Antibody mutations at an interface with ThiS

The target was the sulfur carrier protein ThiS from Bacteroidota.

Target sequence (residues cited without a prefix): MTISINNQEQIVSANSSIVSILEELCLSKDGIAIAVNNEIITKSKWSQTVIEGKDTITIIQATQGG

Starting antibody Fv (heavy chain H: and light chain L:, each numbered sequentially): VH: QVQLVQSGAEVKKPGSSVKVSCKASGGSISSFRVSWVRQAPGQGLEWMGWIIPKRGKTNYAQKFQGRVIITADESSNTAYMELNSLKSEDTAVYYCAKSAYNYDSDDDDSPPSALDIWGQGTMVTVSS VL: DIVLTQTPLSLPVSLGDQASISCRSSQSLQNILGTNLLHWYLQKPGQSPKLLIYKASNRASGVPDRFSGSGSGTDFTLKISRVEAEDLGVYFCSQLVPHFPYTFGAGTKLELK

A model of the two together, with the target as the first chain:
């Protein structure tokens, strides 16, 4: 399936949770927050949150310049 | 400490099949992505494919598509690689190797794309 | 497929020398967060490869600090500040970028002059 992550299209496996998407795309869990369709998903819910085609995911890195 | 122990060396005839095992200890195979990589004598490393046992998902290099079957058995904590229709050019050492797959843990900052633990290798010789 | 080109293919050294090995990629090895998915392995004679450096610059557990990795995108370097006898062998770079087959460089043999 194709989804949008930080305004870039990514191809991931169908029926993937947030956790499985992070693994498939080699993304660290450390120092990030995740929003799905502009709604923040807490880390404790990542493994149970299934992403559907054309969902928009925003990954926010905690390390930012001033 | 995770360890990967592979089955012993094999001598095979052309046209036959080989199935190499890779048993994990010190960790559950469902916590890994397991890759198979081979090395012909005097040659470099060639990736064959991987399995994510927790999801039952596989991915094969195009060169081996249709000849390789990678499986895992959680009850025995063992991954397998079967290579069919063997030819002399399949003579190589076959390695299993793992990458981290612990995204369900809040404290995991492992390198999920690196092959951090390798088995000892299994020599497969294909000759008449 | 992503091609990794290592130079040199053979690197003769004396013990105590500094050594430098290059790996160049046919395309960027960064994921969407800018992490470089380039790893270095050492294979000593008769042994399995062993992870040295992951994500371009991070030393694996138990790897001495005389090993350092650097680079970004397409150009990467492994340096050994003072070569010891136990460092001899073949060094491979590797990439595991999502949705591409895993590939390895051809290797650099670090050997005594």

All structures and outcomes described here are unverified predictions from a structural model, not measurements.

1. The first candidate combined D to Y at position H:106, I to T at L:32 and L to Q at L:33. H:D106 had grazed K29 and K43. In CDR-L1, L:I32 had rested against I5 and L27, and L:L33 against L27, I59 and Q61. Predicted binding weakened relative to the baseline, here the starting design. No reliable pose emerged, but polar side chains probably suited this largely hydrophobic patch poorly.

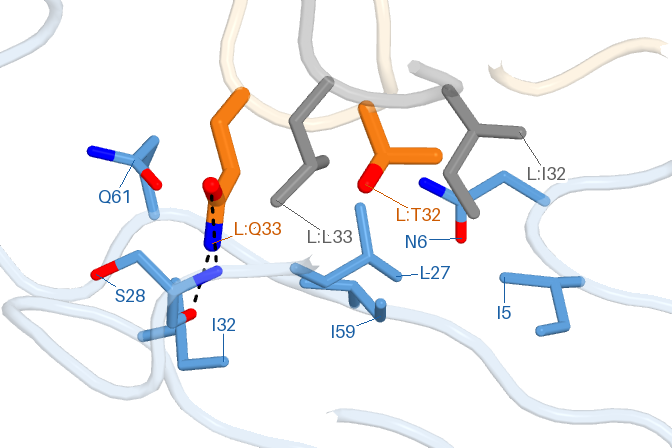
L to Q at L:33 and I to T at L:32 near I5, L27, I59 and Q61, with old side chains gray, new ones orange and target residues blue. Here and below, any dashes link polar atoms that lie close in one sampled model; the text counts only contacts that most of the models share.

2. Next came D to R at H:109, which had no lasting target contact, and L to R at L:33, the leucine against L27, I59 and Q61. In this variant, predicted recognition of the target was poorer. The model could not place it confidently. Burying a charge among aliphatic side chains is costly, making L:R33 the likelier culprit.

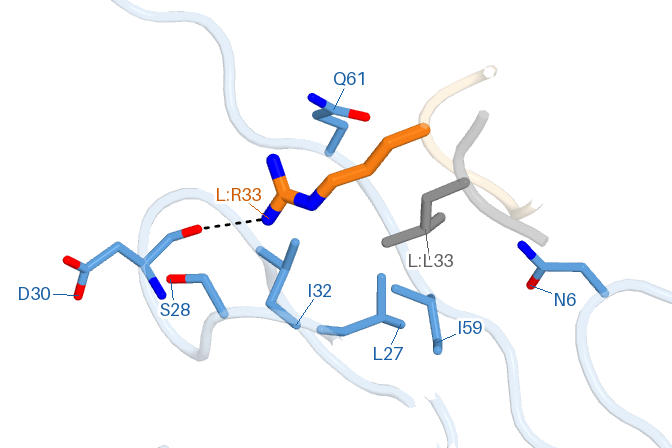
L to R at L:33, with L27, I59 and Q61.

3. This candidate carried D to S at both H:106 and H:109, which had little or no contact, and L to T at L:33, on the L27 and I59 patch. Weaker binding was computed, and the pose was uncertain. Threonine is shorter and more polar than leucine and may have left the patch poorly covered, although the lost aspartates could also have mattered.

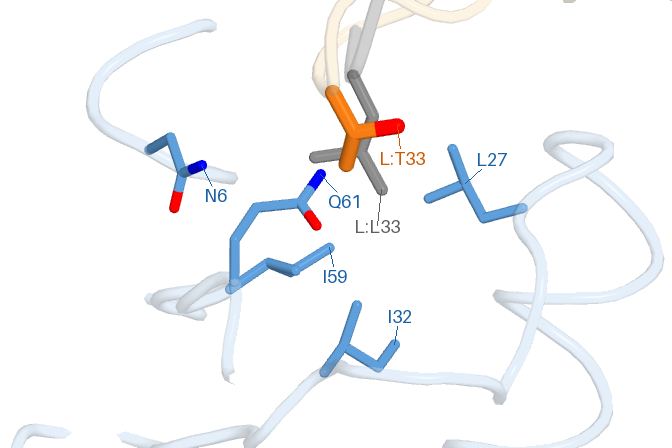
L to T at L:33, beside L27, I59 and Q61.

4. The mutations were I to N at H:52, S to R at H:110 and N to S at L:31. H:I52 had brushed E23, H:S110 had no stable partner, and L:N31 had hydrogen-bonded to the C26 backbone and leaned on L27. Against the baseline, the variant was predicted to win on affinity, and all three mutations were carried forward.

The new residues made only light contact: H:N52 with E23, H:R110 with S28, and L:S31 with L25 and L27. Elsewhere, H:R33 now met E23, and H:Y101 lay against V19 and hydrogen-bonded to its backbone. H:R55 left S20, while H:Y103 lost L22 and its bond to the L27 backbone. The gain may have come from this resettling of the heavy chain, but no single mutation could be credited.

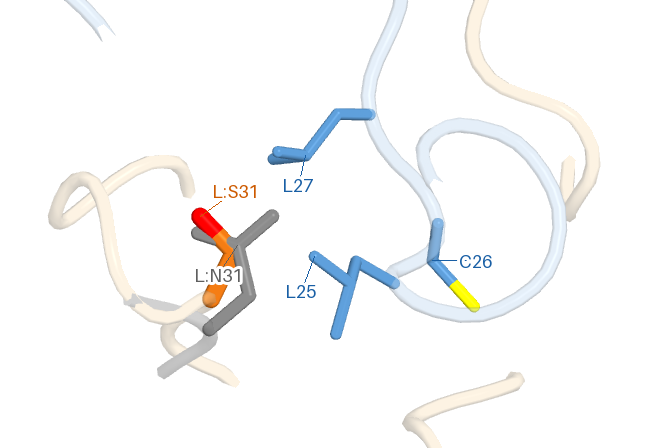
N to S at L:31, with L25, C26 and L27.

5. This candidate introduced N to D at H:102, L to N at L:37 and V to L at L:97. H:N102 had hydrogen-bonded to K29 through its backbone, L:L37 had pressed against C26, and L:V97 had just reached C26. Bearing these substitutions, the binder was predicted to bind far less strongly. No dependable pose was found. A backbone bond does not require asparagine, so the old contacts offered no clear explanation, though added charge might have disturbed the already acidic CDR-H3.

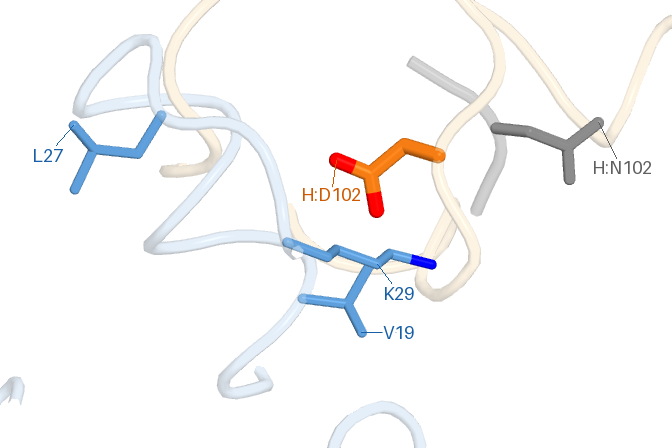
N to D at H:102, overlaid on the earlier design's pose, with V19, L27 and K29.

6. L to T at L:33 returned, now with T to H at L:35. The leucine had covered L27, I59 and Q61, while L:T35 had only skimmed L27. Predicted binding weakened greatly relative to the baseline, and the complex could not be modelled with confidence. Lost hydrophobic coverage was again a plausible cause, perhaps compounded by the bulkier histidine.

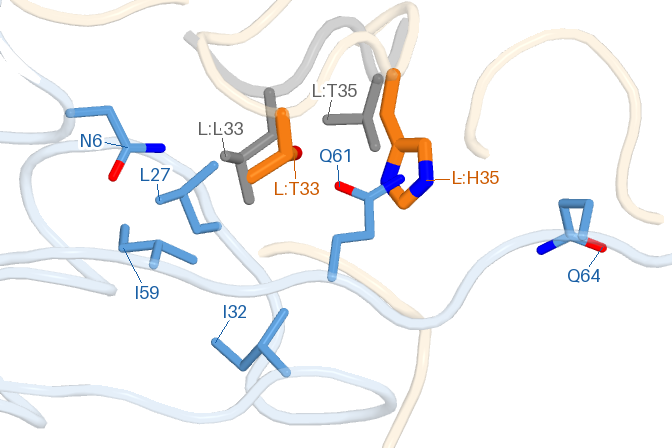
L to T at L:33 and T to H at L:35, near L27, I59 and Q61.

7. The candidate joined Y to E at H:103, D to Q at H:108 and H to R at L:99. H:Y103 had lain against V19 and E23, hydrogen-bonding to E23 and, through its backbone, to K29. H:D108 had grazed S28, K29 and D30, and L:H99 had contacted I11 and bonded to its backbone. In this variant, predicted recognition was much poorer, with no settled pose. Glutamate would remove the aromatic surface and bring a like charge toward E23, while arginine might not reproduce the histidine's geometry.

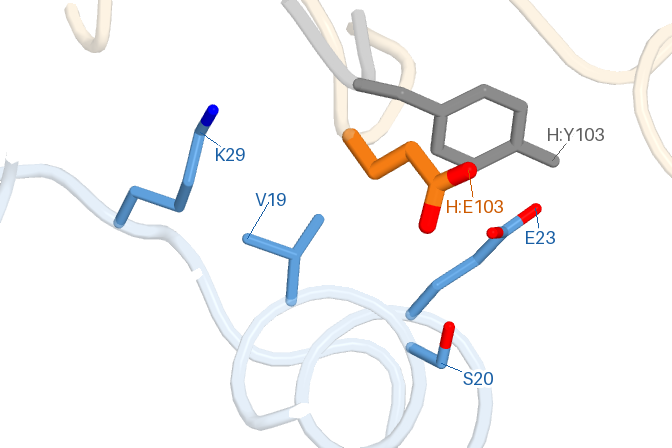
Y to E at H:103, with V19, E23 and K29.

8. The mutations were R to N at H:55, P to A at H:112 and I to P at L:32. H:R55 had hydrogen-bonded to S16, H:P112 had nestled against E23, C26 and L27, and L:I32 had contacted I5. Much weaker binding was computed, and placement was unreliable. Proline restricts the backbone, so removing one from CDR-H3 and adding one to CDR-L1 could have reshaped both loops.

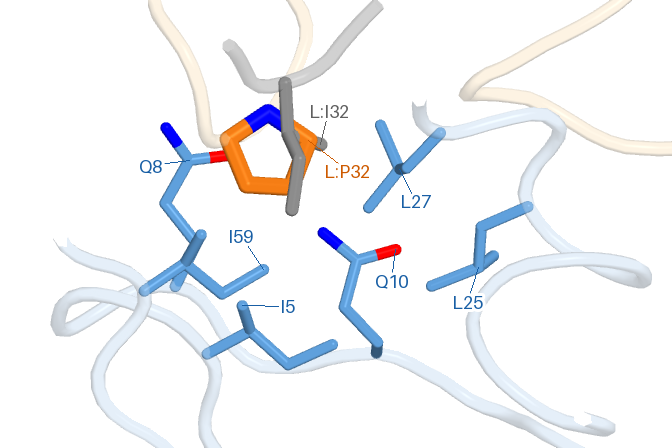
I to P at L:32, near I5, L25 and L27.

9. Here L to W at L:37 accompanied K to Q at L:55. The leucine had sat against C26, and the lysine had faintly contacted S28 and D30. Against the baseline, the variant was predicted to lose heavily on affinity. No trustworthy pose resulted. Tryptophan may have been too large for the space beside C26, and glutamine gave up any charge attraction to D30.

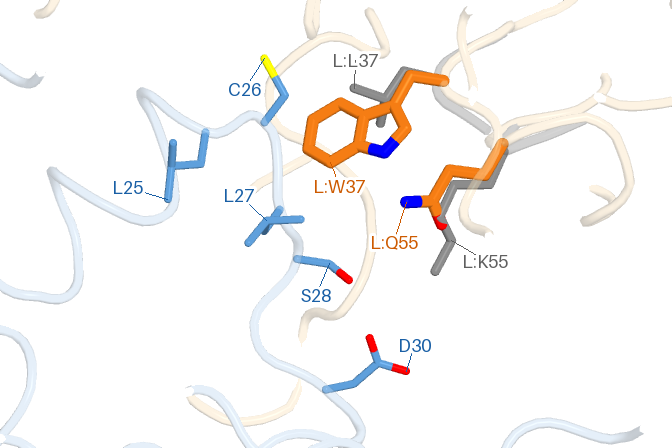
L to W at L:37 and K to Q at L:55, overlaid on the earlier design's pose, with C26, S28 and D30.

10. This candidate paired R to K at H:55, the hydrogen-bond partner of S16, with V to R at L:97, which had brushed C26. Bearing both substitutions, the binder was expected to bind far less strongly, and its position was unresolved. Lysine preserved the charge at H:55, so suspicion fell more on the long, charged arginine introduced near C26.

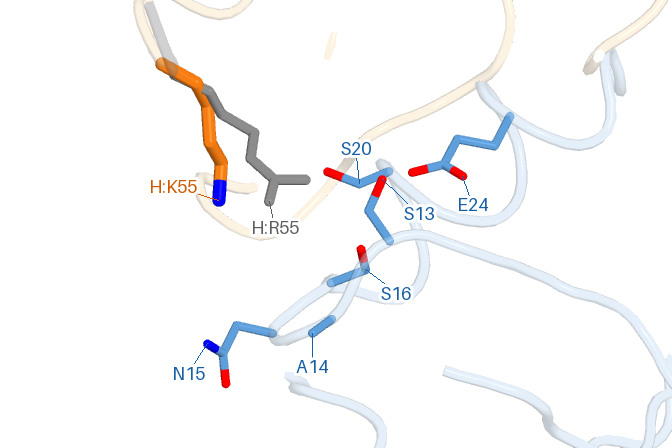
R to K at H:55, overlaid on the earlier design's pose, with S16, S20 and E24.

11. S to D at H:105 came with L to N at L:33. The serine's backbone had bonded to K29, and the leucine had covered L27, I59 and Q61. Predicted binding weakened sharply relative to the baseline, without a credible pose. Asparagine approaches leucine in size but is polar, which suggested that L:33 needed hydrophobic character, although the extra acid in CDR-H3 might have contributed.

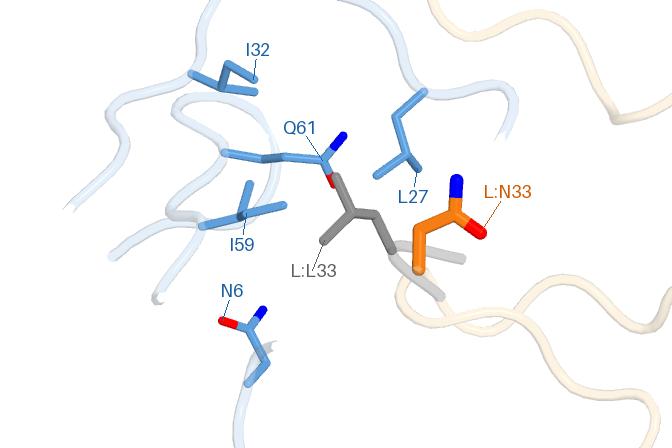
L to N at L:33, facing L27, I59 and Q61.

12. The candidate combined Y to F at H:103, P to R at H:112 and V to G at L:97. The tyrosine had engaged V19, E23 and K29, the proline E23, C26 and L27, and the valine, marginally, C26. In this variant, predicted recognition was far poorer, and the binding mode remained uncertain. Phenylalanine lacks the hydroxyl that probably bonded to E23, but crowding by arginine or loop flexibility from glycine could equally have been responsible.

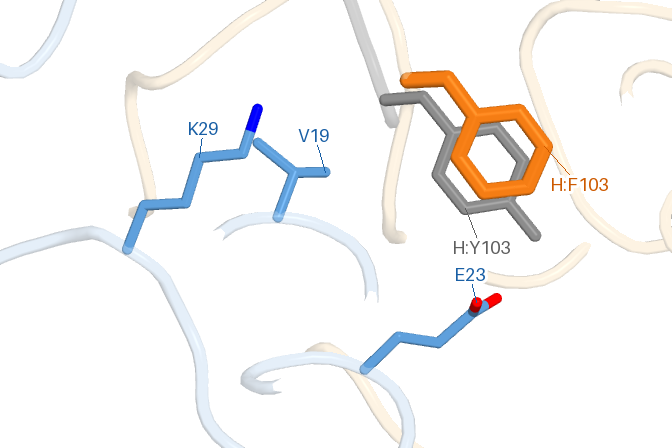
Y to F at H:103, overlaid on the earlier design's pose, with V19, E23 and K29.

13. R to Y at H:55 was tested with V to L at L:97. The arginine had bonded to S16, and the valine had grazed C26. Essentially unaltered binding was computed, and the baseline was kept. H:Y55 hydrogen-bonded to S17 and lay against S20, while L:L97 still only grazed C26. L:P98 gained contact with E24, and L:L37 lost C26. These exchanges seemed to balance, showing that arginine was not indispensable at H:55 in the model.

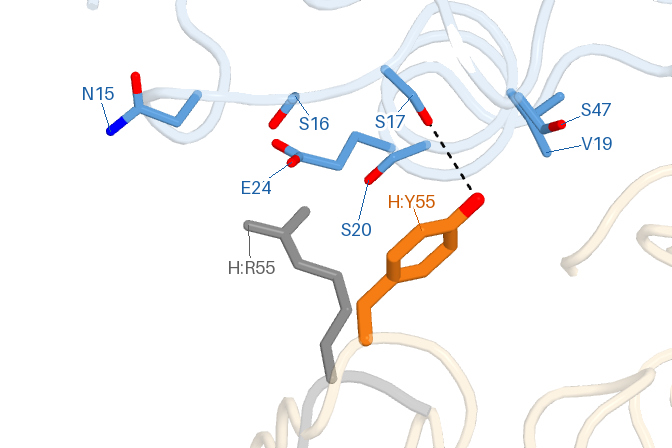
R to Y at H:55, with S16, S17 and S20.

14. The mutations were Q to V at L:30, which had no persistent target contact, and L to N at L:37, which had rested on C26. Against the baseline, the variant was predicted to win on affinity by a wide margin, and both mutations were carried forward.

L:N37 hydrogen-bonded to the C26 backbone, while L:V30 remained off the target. H:Y101 lost contact with S28, and H:P112 with L27. An amide satisfying an exposed backbone group was a plausible source of the gain, although valine may have helped shape CDR-L1. Since both light-chain mutations of candidate 5 had now appeared without harm in other combinations, H:D102 became the leading suspect there.

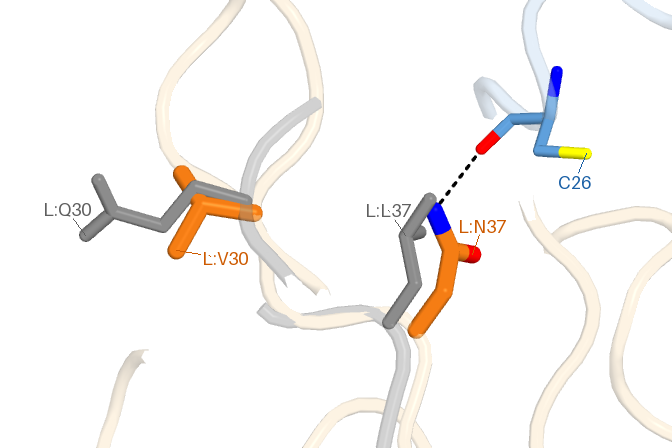
L to N at L:37 and Q to V at L:30, with C26.

15. This candidate carried R to H at H:33 and N to I at L:37. H:R33 had lain against E23 in a salt bridge, and L:N37 had bonded to the C26 backbone. Bearing these substitutions, the binder was predicted to bind much less strongly. The model gave no firm pose. Histidine is shorter and mostly neutral, and isoleucine's side chain cannot hydrogen-bond, so both polar anchors were probably lost.

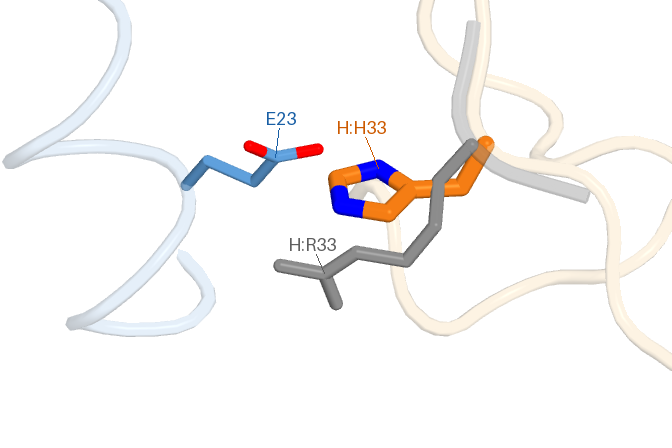
R to H at H:33, overlaid on the earlier design's pose, with E23.

16. R to N at H:33, the salt-bridge partner of E23, was paired with I to K at L:32, which had contacted L27. Predicted binding weakened greatly relative to the baseline, and no convincing pose was obtained. Asparagine could not supply the charge pairing, and lysine brought a charge toward a hydrophobic surface. Either could have explained the loss.

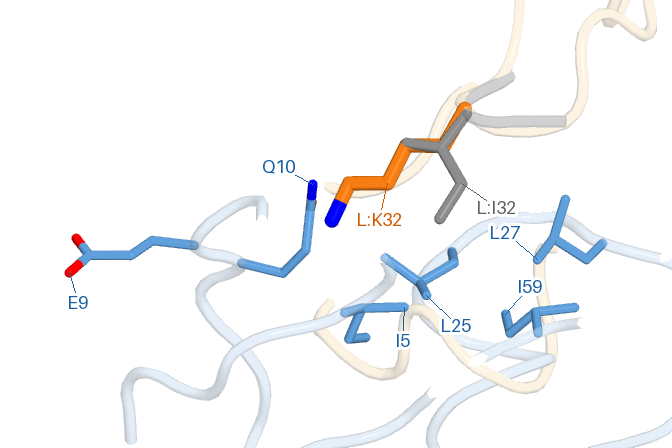
I to K at L:32, overlaid on the earlier design's pose, near I5, L27 and I59.

The best design overall was candidate 14, carrying H:N52, H:R110, L:V30, L:S31 and L:N37. It was predicted to bind far better than the start, with a moderately confident interface.

Final sequence: VH: QVQLVQSGAEVKKPGSSVKVSCKASGGSISSFRVSWVRQAPGQGLEWMGWINPKRGKTNYAQKFQGRVIITADESSNTAYMELNSLKSEDTAVYYCAKSAYNYDSDDDDRPPSALDIWGQGTMVTVSS VL: DIVLTQTPLSLPVSLGDQASISCRSSQSLVSILGTNNLHWYLQKPGQSPKLLIYKASNRASGVPDRFSGSGSGTDFTLKISRVEAEDLGVYFCSQLVPHFPYTFGAGTKLELK

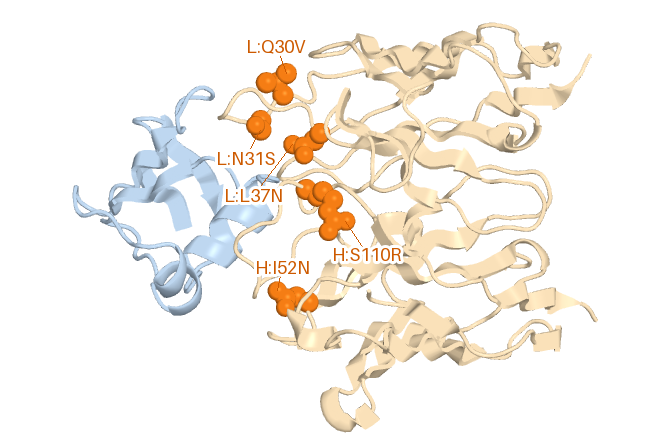
The whole final complex, with the target pale blue, the binder pale orange and side chains that differ from the start as orange spheres.

The predictions favored aliphatic residues at L:32 and L:33 against the L27 and I59 patch, and a small amide at L:37 for the C26 backbone, with H:P112, L:L96 and L:P98 surrounding C26. They favored arginine at H:33 to pair with E23, and tyrosines at H:101 and H:103 to cover V19 and E23 while hydrogen-bonding. K29 was held through the backbone of H:102, H:103 and H:105, and I11 by L:H99.

The changes to avoid appeared to be polar or charged residues at L:32 and L:33, loss of the H:33 charge, great bulk at L:37, new acids at H:102, H:103 or H:105, and proline changes at H:112 or L:32. Because every candidate combined mutations, these preferences remained inferences.